# Minibinder variants against a BrnT family toxin

Target, a BrnT family toxin: MELDLIDAQIDLNSFSPREIEEILEDPFAVRFLPDHDRQDGESRYYMLGRTVADRFLFLAFSTDGKKARIYAVREMTDGENRFYDRKYAQYK

Starting binder: QNYKSKDELLDGLFEQLDKAAPKSKQYTKNEIKEMKAEFRKLFLEAKKQSKGAMKEVLLYALAFAKDVAGGDSKDADDILAQIKAQ

Predicted starting complex, target first:
Amino acid sequence: MELDLIDAQIDLNSFSPREIEEILEDPFAVRFLPDHDRQDGESRYYMLGRTVADRFLFLAFSTDGKKARIYAVREMTDGENRFYDRKYAQYK
Amino acid sequence: QNYKSKDELLDGLFEQLDKAAPKSKQYTKNEIKEMKAEFRKLFLEAKKQSKGAMKEVLLYALAFAKDVAGGDSKDADDILAQIKAQ
């Protein structure tokens, strides 16, 4: 899937495009899917994921199936990290 | 409880979090406070985009509130139904 970082509030010195791809590919990522139909043809998702180097990140993105538009990436808060760990334990 | 806007739904979810926080075995009060601040930030950003984006933040906040409380509840089901209705 191709990344679009144009609208991103991303510090690319702190978060690389490769790390963002690793979150999108995290098999244990916790995703929050909309429980509604969107009118714009794109669905917005929030994601908690872990990179290969064990960084625990929050990701906000939308996708049309070919391209992922990234709106934000940051470190998880402690609450998010605990939420991820609990959900991860359920899928192991 | 009858919530009349997505703003009121977020406030209702925060009330649920506040009620659950002292008894939560999974999360500290500080963790819940940090998450509420993040939900508010995400909600304000979503408000600039669309009603659909606001709904997505509410669903995220609801999933967290359920986990803080240790599972499903009638109050959480009621809030979900109202999120879907708006």

All structures and outcomes described here are computed predictions, and none has been measured in an experiment.

Round 1. With Q49→E in place, the binder is predicted to outbind the starting design by a wide margin. Q49, on the binder's helix 2, donates or accepts a hydrogen bond at target R44, whereas E49 forms a salt bridge with it. The two side chains are nearly the same size, so the gain probably comes from setting a negative charge against the arginine. This variant becomes the baseline.

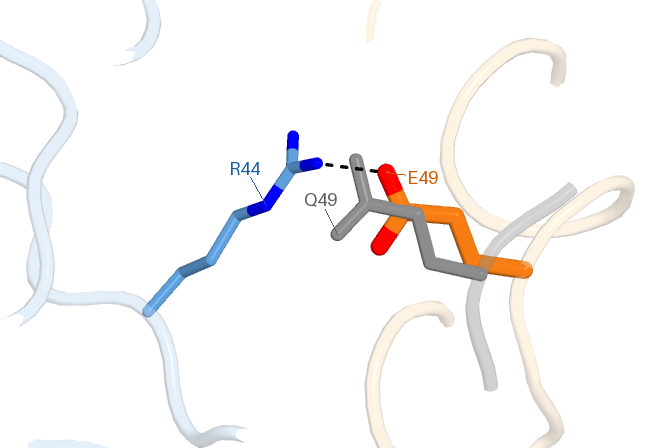
Binder Q49→E beside target R44, with the old side chain in gray, the new one in orange and the target in blue. Only one of the repeated predictions is pictured each time, with dashes for its possible hydrogen bonds; the text follows the consensus of the predictions, so the two can differ.

Round 2. E31→Y + E49→Y on the binder: predicted binding falls far below the baseline. In the baseline, these helix 2 glutamates form salt bridges with target R82 and R44, respectively. With the tyrosines, the binder cannot be placed reliably on the target. Lost charge pairing and added bulk are both plausible causes, and neither mutation can be singled out. Both are dropped.

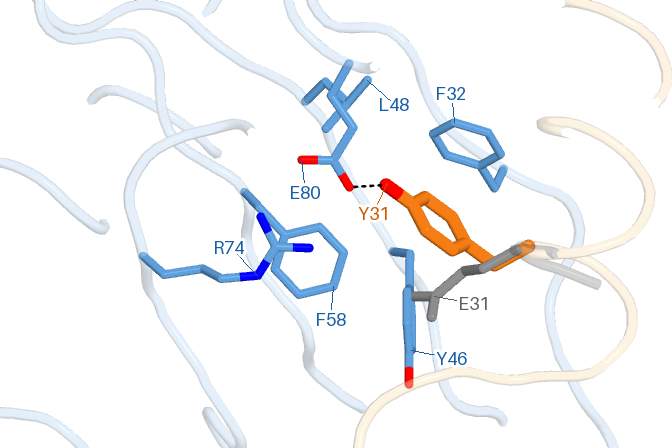
Binder E31→Y with target F32, Y46, L48, F58, R74 and E80, the old binder laid onto the new pose.

Round 3. The Y27→F + L42→Y variant's predicted affinity decreases sharply. Binder loop residue Y27 rests against target G79, R82 and R86, while F27 only grazes G79, F83 and R86. On helix 2, L42 packs against target F58, but Y42 hydrogen-bonds to target R74 instead, and the binder shifts. The larger, more polar residue may fit poorly beside F58, though looser loop packing could also contribute. The baseline stays.

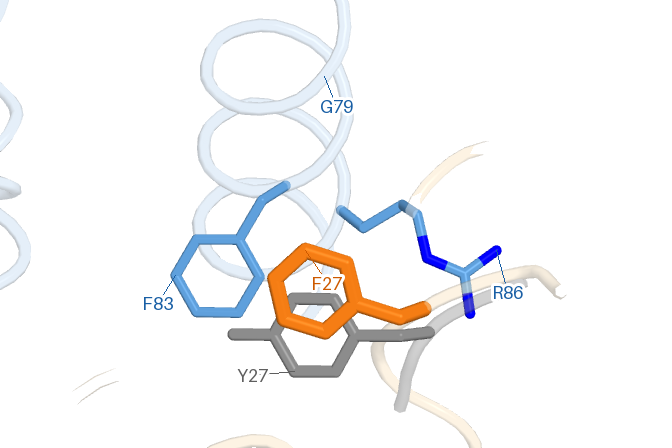
Binder Y27→F with target G79, F83 and R86, the old binder laid onto the new pose.

Round 4. With E38→W in place, the binder is predicted to underperform the baseline badly. E38, on helix 2, lies against target R74 and T77 and forms a salt bridge with R74. The tryptophan variant has no dependable binding mode, so its contacts are unknown. A large ring system is probably hard to accommodate at this polar spot. The mutation is discarded.

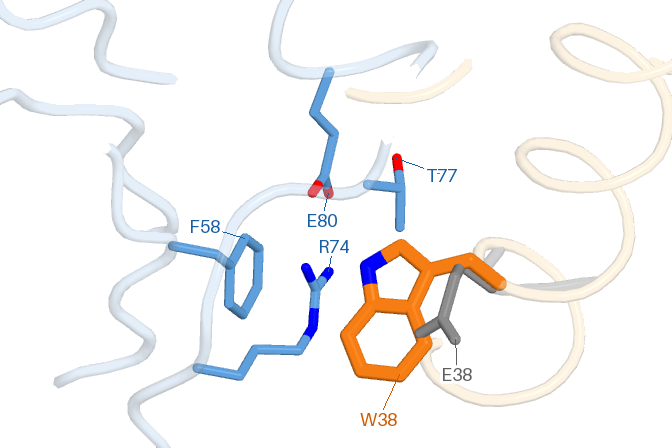
Binder E38→W with target F58, R74, T77 and E80.

Round 5. E56→W on the binder: modelled binding is down from the baseline. E56, on helix 3, touches target P34 and R44, hydrogen-bonds to the R44 backbone and forms a salt bridge with target R38. W56 keeps all but the salt bridge and spreads onto target F32, L33, Y45 and Y46. Meanwhile binder Y60, M35 and F64 lose contact with target Y46, T77 and G79, respectively. The wider footprint apparently fails to repay these losses, and E56 stays.

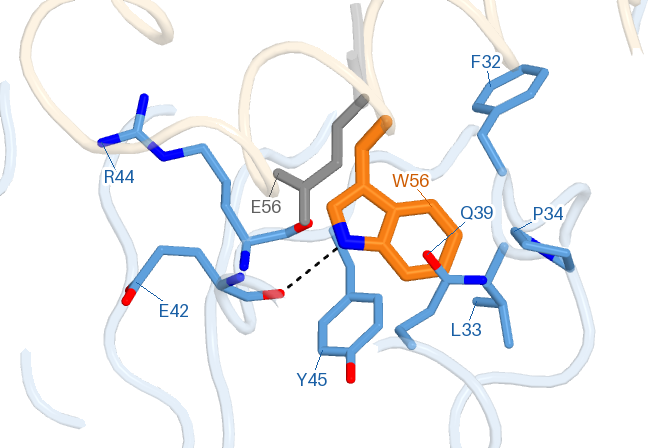
Binder E56→W among target F32, L33, P34, R44 and Y45.

Round 6. The Y60→K variant's computed affinity drops steeply. Y60, on helix 3, sits against the target's aromatic F32, Y46 and F58 and hydrogen-bonds to target E80. With lysine, the prediction gives no trustworthy arrangement of the complex. Lysine could in principle pair with E80, but a flexible, charged chain is likely a poor substitute for a ring on this hydrophobic patch. The baseline keeps Y60.

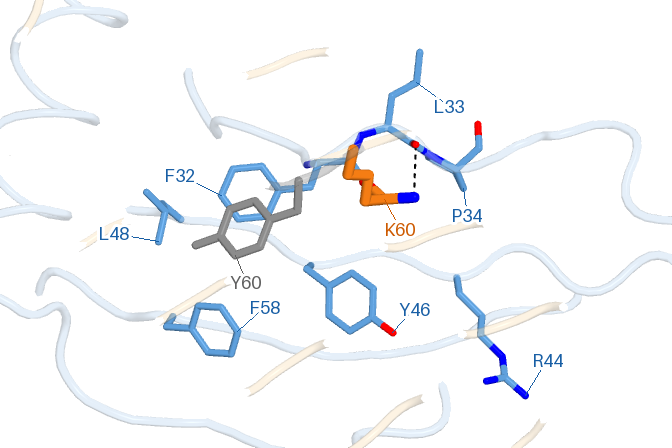
Binder Y60→K with target residues including F32, Y46, L48 and F58.

Round 7. With Y27→F + A53→E in place, the binder is expected to bind less well than the baseline. F27 still meets target R82 and R86 but trades G79 for F83. On helix 3, A53 just brushes target R38, while E53 lies against target S43. Elsewhere, binder E56 loses its hydrogen bond to the target R44 backbone, and binder E38 comes near the like charge of target E80. These side effects may explain the decline, but cannot be assigned to either mutation. Neither is kept.

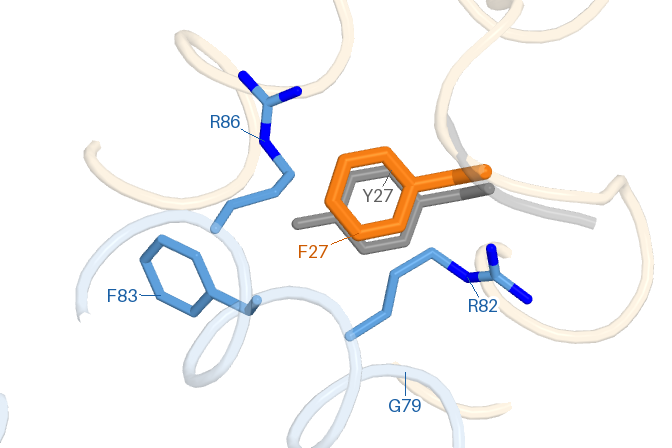
Binder Y27→F with target G79, R82, F83 and R86.

Round 8. L59→R on the binder: predicted binding is about level with the baseline. L59, on helix 3, makes only glancing contact with target L33 and D35, and R59 forms a salt bridge with D35. At the same time, binder E56 gives up its packing and backbone hydrogen bond at target R44 and touches target Y46. The gains and losses may cancel, and the mutation is not carried forward.

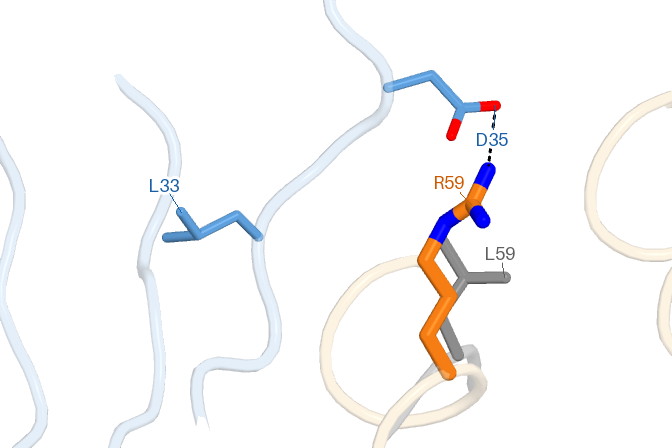
Binder L59→R beside target L33 and D35.

Round 9. The Y60→F variant's predicted affinity decreases. F60 still packs against target F32 and Y46, but it no longer reaches target F58 and has no hydroxyl to bond with target E80. Some binder packing at target T77 and G79 also goes. The penalty is milder than with lysine, suggesting that the ring does much of the work and the hydroxyl adds to it. Y60 is retained.

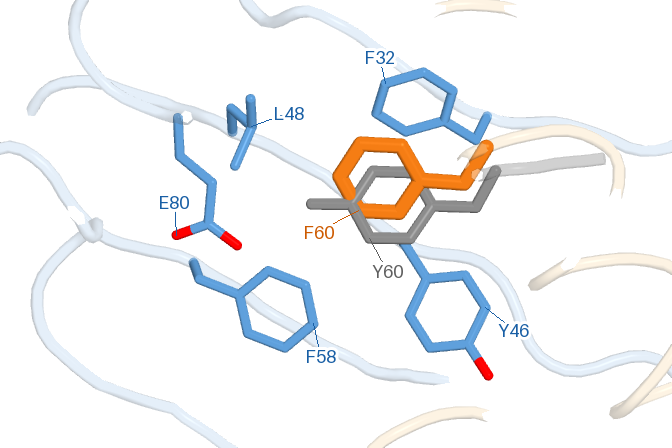
Binder Y60→F with target F32, Y46, L48, F58 and E80.

Round 10. With E38→Y in place, the binder is predicted to fall far short of the baseline. Tyrosine cannot reproduce the glutamate's salt bridge to target R74, and the binder's position again becomes too uncertain to read contacts from. Together with the tryptophan result, this suggests that bulky aromatics do not suit the space beside target R74 and T77. The baseline is unchanged.

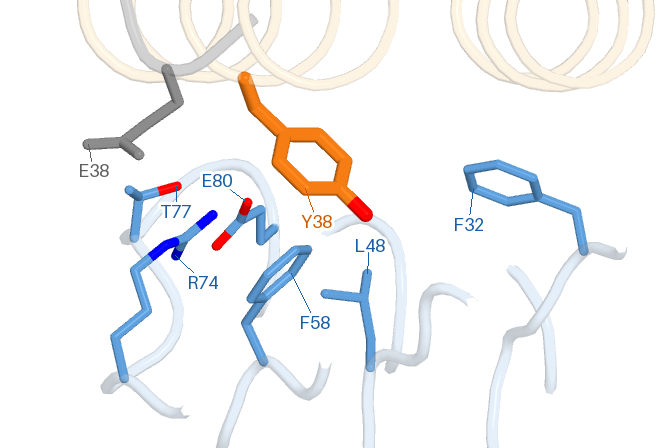
Binder E38→Y with target residues including F58, R74, T77 and E80.

Round 11. E56→D on the binder: computed binding rises far above the baseline. D56 preserves the packing against target P34 and R44 and the hydrogen bond to the R44 backbone, while exchanging the salt bridge to target R38 for a hydrogen bond to target H36. Nearby, binder S50 now bonds to the backbone of target D40, and the backbone of binder G52 bonds to target H36 and the D40 backbone. The shorter acid seems to let this part of the binder settle against the target loop. D56 joins E49 in the baseline.

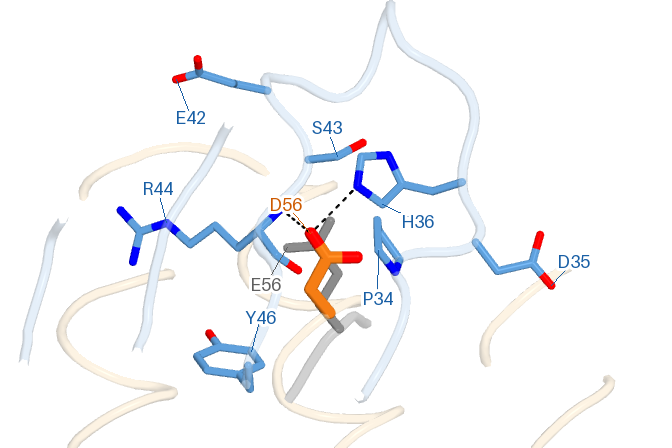
Binder E56→D with target residues including P34, H36, R44 and Y46.

Round 12. The F64→D variant's expected affinity decreases greatly. F64, on helix 3, packs against target G79, and with aspartate there the binder finds no well-defined placement. The lost contact alone looks modest for so large an effect. A likely further cost is putting a negative charge where a hydrophobic ring meets the target helix carrying E80 and F83. F64 stays.

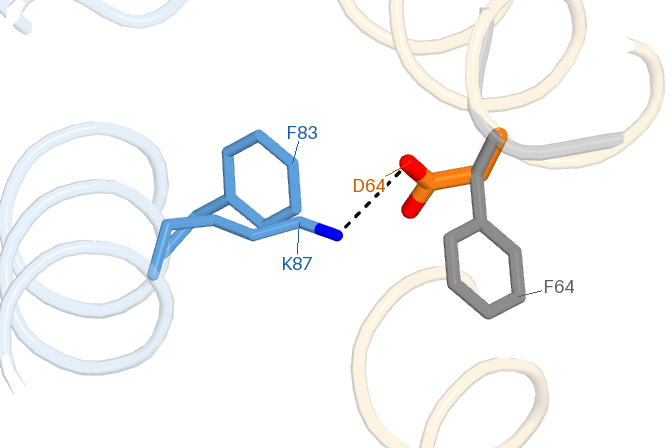
Binder F64→D with target F83 and K87, the old binder laid onto the new pose.

Round 13. With E34→D in place, the binder is predicted to underperform the baseline. E34, on helix 2, touches target T77 despite lying near the like charge of target D78. D34 makes no consistent contact, and binder S50, G52 and K55 lose polar links to target D40. Reach may matter more here than relief from repulsion, though the local contacts do not explain the more distant losses. The mutation is dropped.

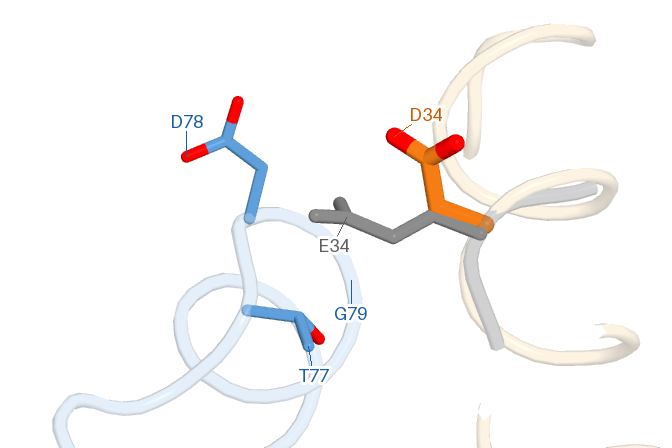
Binder E34→D with target T77, D78 and G79.

Round 14. Q26→D on the binder: modelled binding is essentially flat against the baseline. Either residue at this loop position hydrogen-bonds through its backbone to target R82 and leans on target R86, but aspartate turns the hydrogen bond with R86 into a salt bridge. At target D40, binder K51 gains a salt bridge as binder S50 loses its hydrogen bond. These appear to be even trades, and Q26 remains.

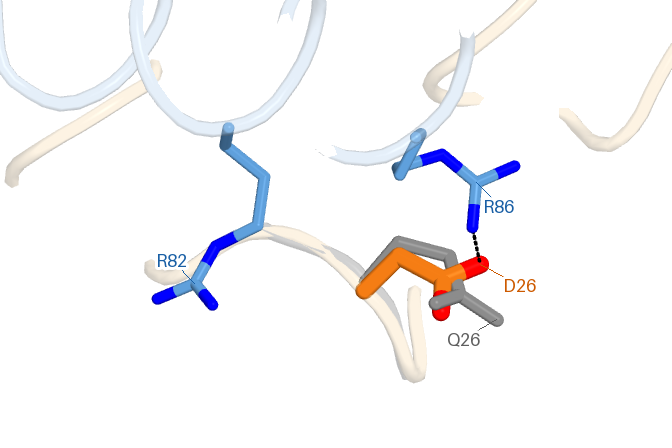
Binder Q26→D beside target R82 and R86.

Round 15. The E31→D + E38→Q variant's predicted affinity increases. On helix 2, D31 keeps the salt bridge to target R82 and packs against target G79 and R82, although it sits near the acidic target D78. Q38 replaces the salt bridge to target R74 with a hydrogen bond, so a charge at binder position 38 seems dispensable in this setting. Binder S50 gains contacts with target G41 and E42, and binder A63 with target F83, while binder Q26 and Y27 loosen their hold on target R82 and R86. Neither mutation is tested alone, so they share the credit and enter the baseline together.

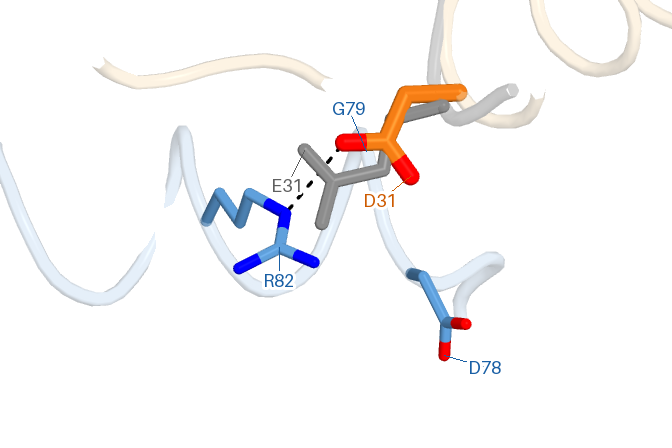
Binder E31→D with target D78, G79 and R82.

Round 16. With D31→K in place, the binder is predicted to bind far more weakly than the baseline. The mutation puts a positive charge where D31 pairs with target R82, and no reliable complex emerges. Repulsion from the arginine is the likely cause, and any attraction to nearby target D78 apparently cannot compensate. D31 is kept.

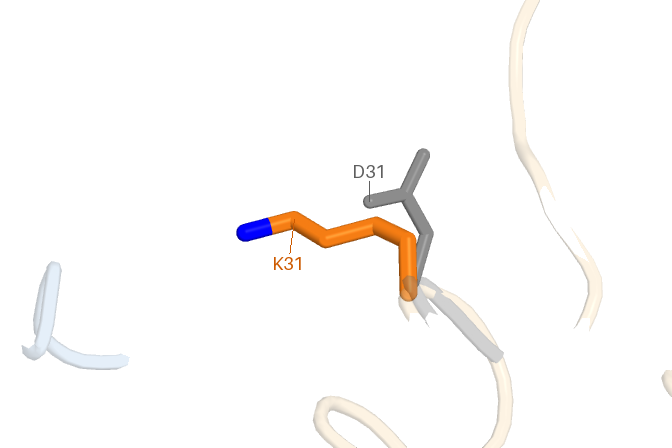
Binder D31→K, with the old binder laid onto the new pose.

Round 17. Q26→Y + L42→V on the binder: predicted binding is sharply down from the baseline. Y26 still lies against target R86 and adds a backbone hydrogen bond to target R82. V42 touches target Y46 and F58, as L42 does. Binder V57 gains contact with target Y46, but binder S50 and K51 lose contacts along target D40 to E42. Valine may fill the aromatic patch less well, yet the contacts do not account for the size of the drop or show which mutation causes it. Both are discarded.

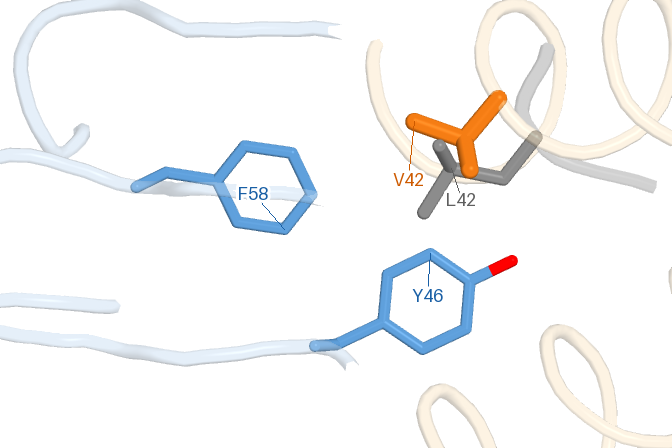
Binder L42→V beside target Y46 and F58.

Round 18. The Y27→M + E49→I variant's computed affinity decreases by a large margin. Y27 packs against target G79 and R82, while M27 meets only G79. I49 escapes the like charge of target E42, but forfeits the salt bridge to target R44 and scarcely reaches that residue. Binder D31 also loses packing, although binder Q26 regains hydrogen bonds. The lost salt bridge is a plausible contributor given round 1, but the loop mutation may matter too. Neither is adopted.

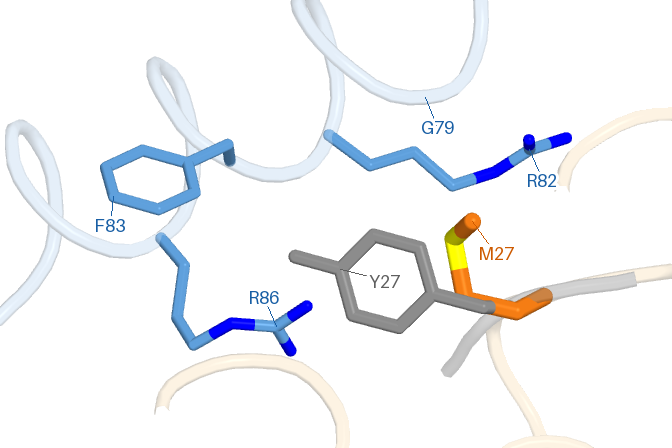
Binder Y27→M with target G79, R82, F83 and R86.

The best design overall is the round 15 variant, which differs from the start by E31→D + E38→Q + Q49→E + E56→D. It is predicted to bind far better than the starting binder, and its interface is modelled with confidence.

Final binder: QNYKSKDELLDGLFEQLDKAAPKSKQYTKNDIKEMKAQFRKLFLEAKKESKGAMKDVLLYALAFAKDVAGGDSKDADDILAQIKAQ

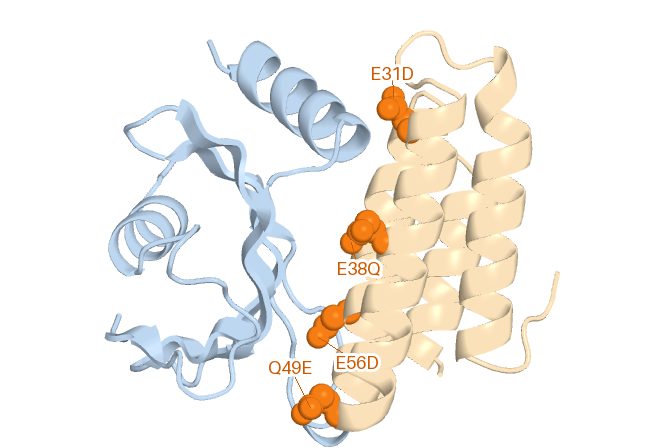
The whole final complex, with the target in pale blue, the binder in pale orange and the side chains that differ from the start as orange spheres.

Against this target, the predictions favor a hydrophobic center flanked by well-fitted polar contacts. Binder Y60 covers target F32, Y46 and F58 and bonds to target E80, and it does best with both ring and hydroxyl. Binder F64 meets target F32, E80 and F83 in the final design, and binder L42 lies against target Y46 and F58. Keeping both is favored, although L42 is only ever changed alongside another residue.

Around that center, the predictions favor acids at binder positions 31 and 49, facing target R82 and R44. Position 56 does best with the short aspartate, which accompanies closer contact between the neighboring binder segment and target H36 and D40. Position 38 suits a slender polar residue facing target R74, either glutamate or, together with D31, glutamine. Position 34 prefers glutamate to aspartate, so shortening an acid is no general rule. Binder Y27 is the safest choice for its loop position, again on the evidence of paired mutations only.

The predictions disfavor aromatics at binder position 38, tryptophan at 56, a positive charge at 31, and charged replacements for the rings at 60 and 64. Extra salt bridges from binder positions 26 and 59 leave predicted binding about the same, so a new contact is best judged together with what the rest of the interface gives up for it.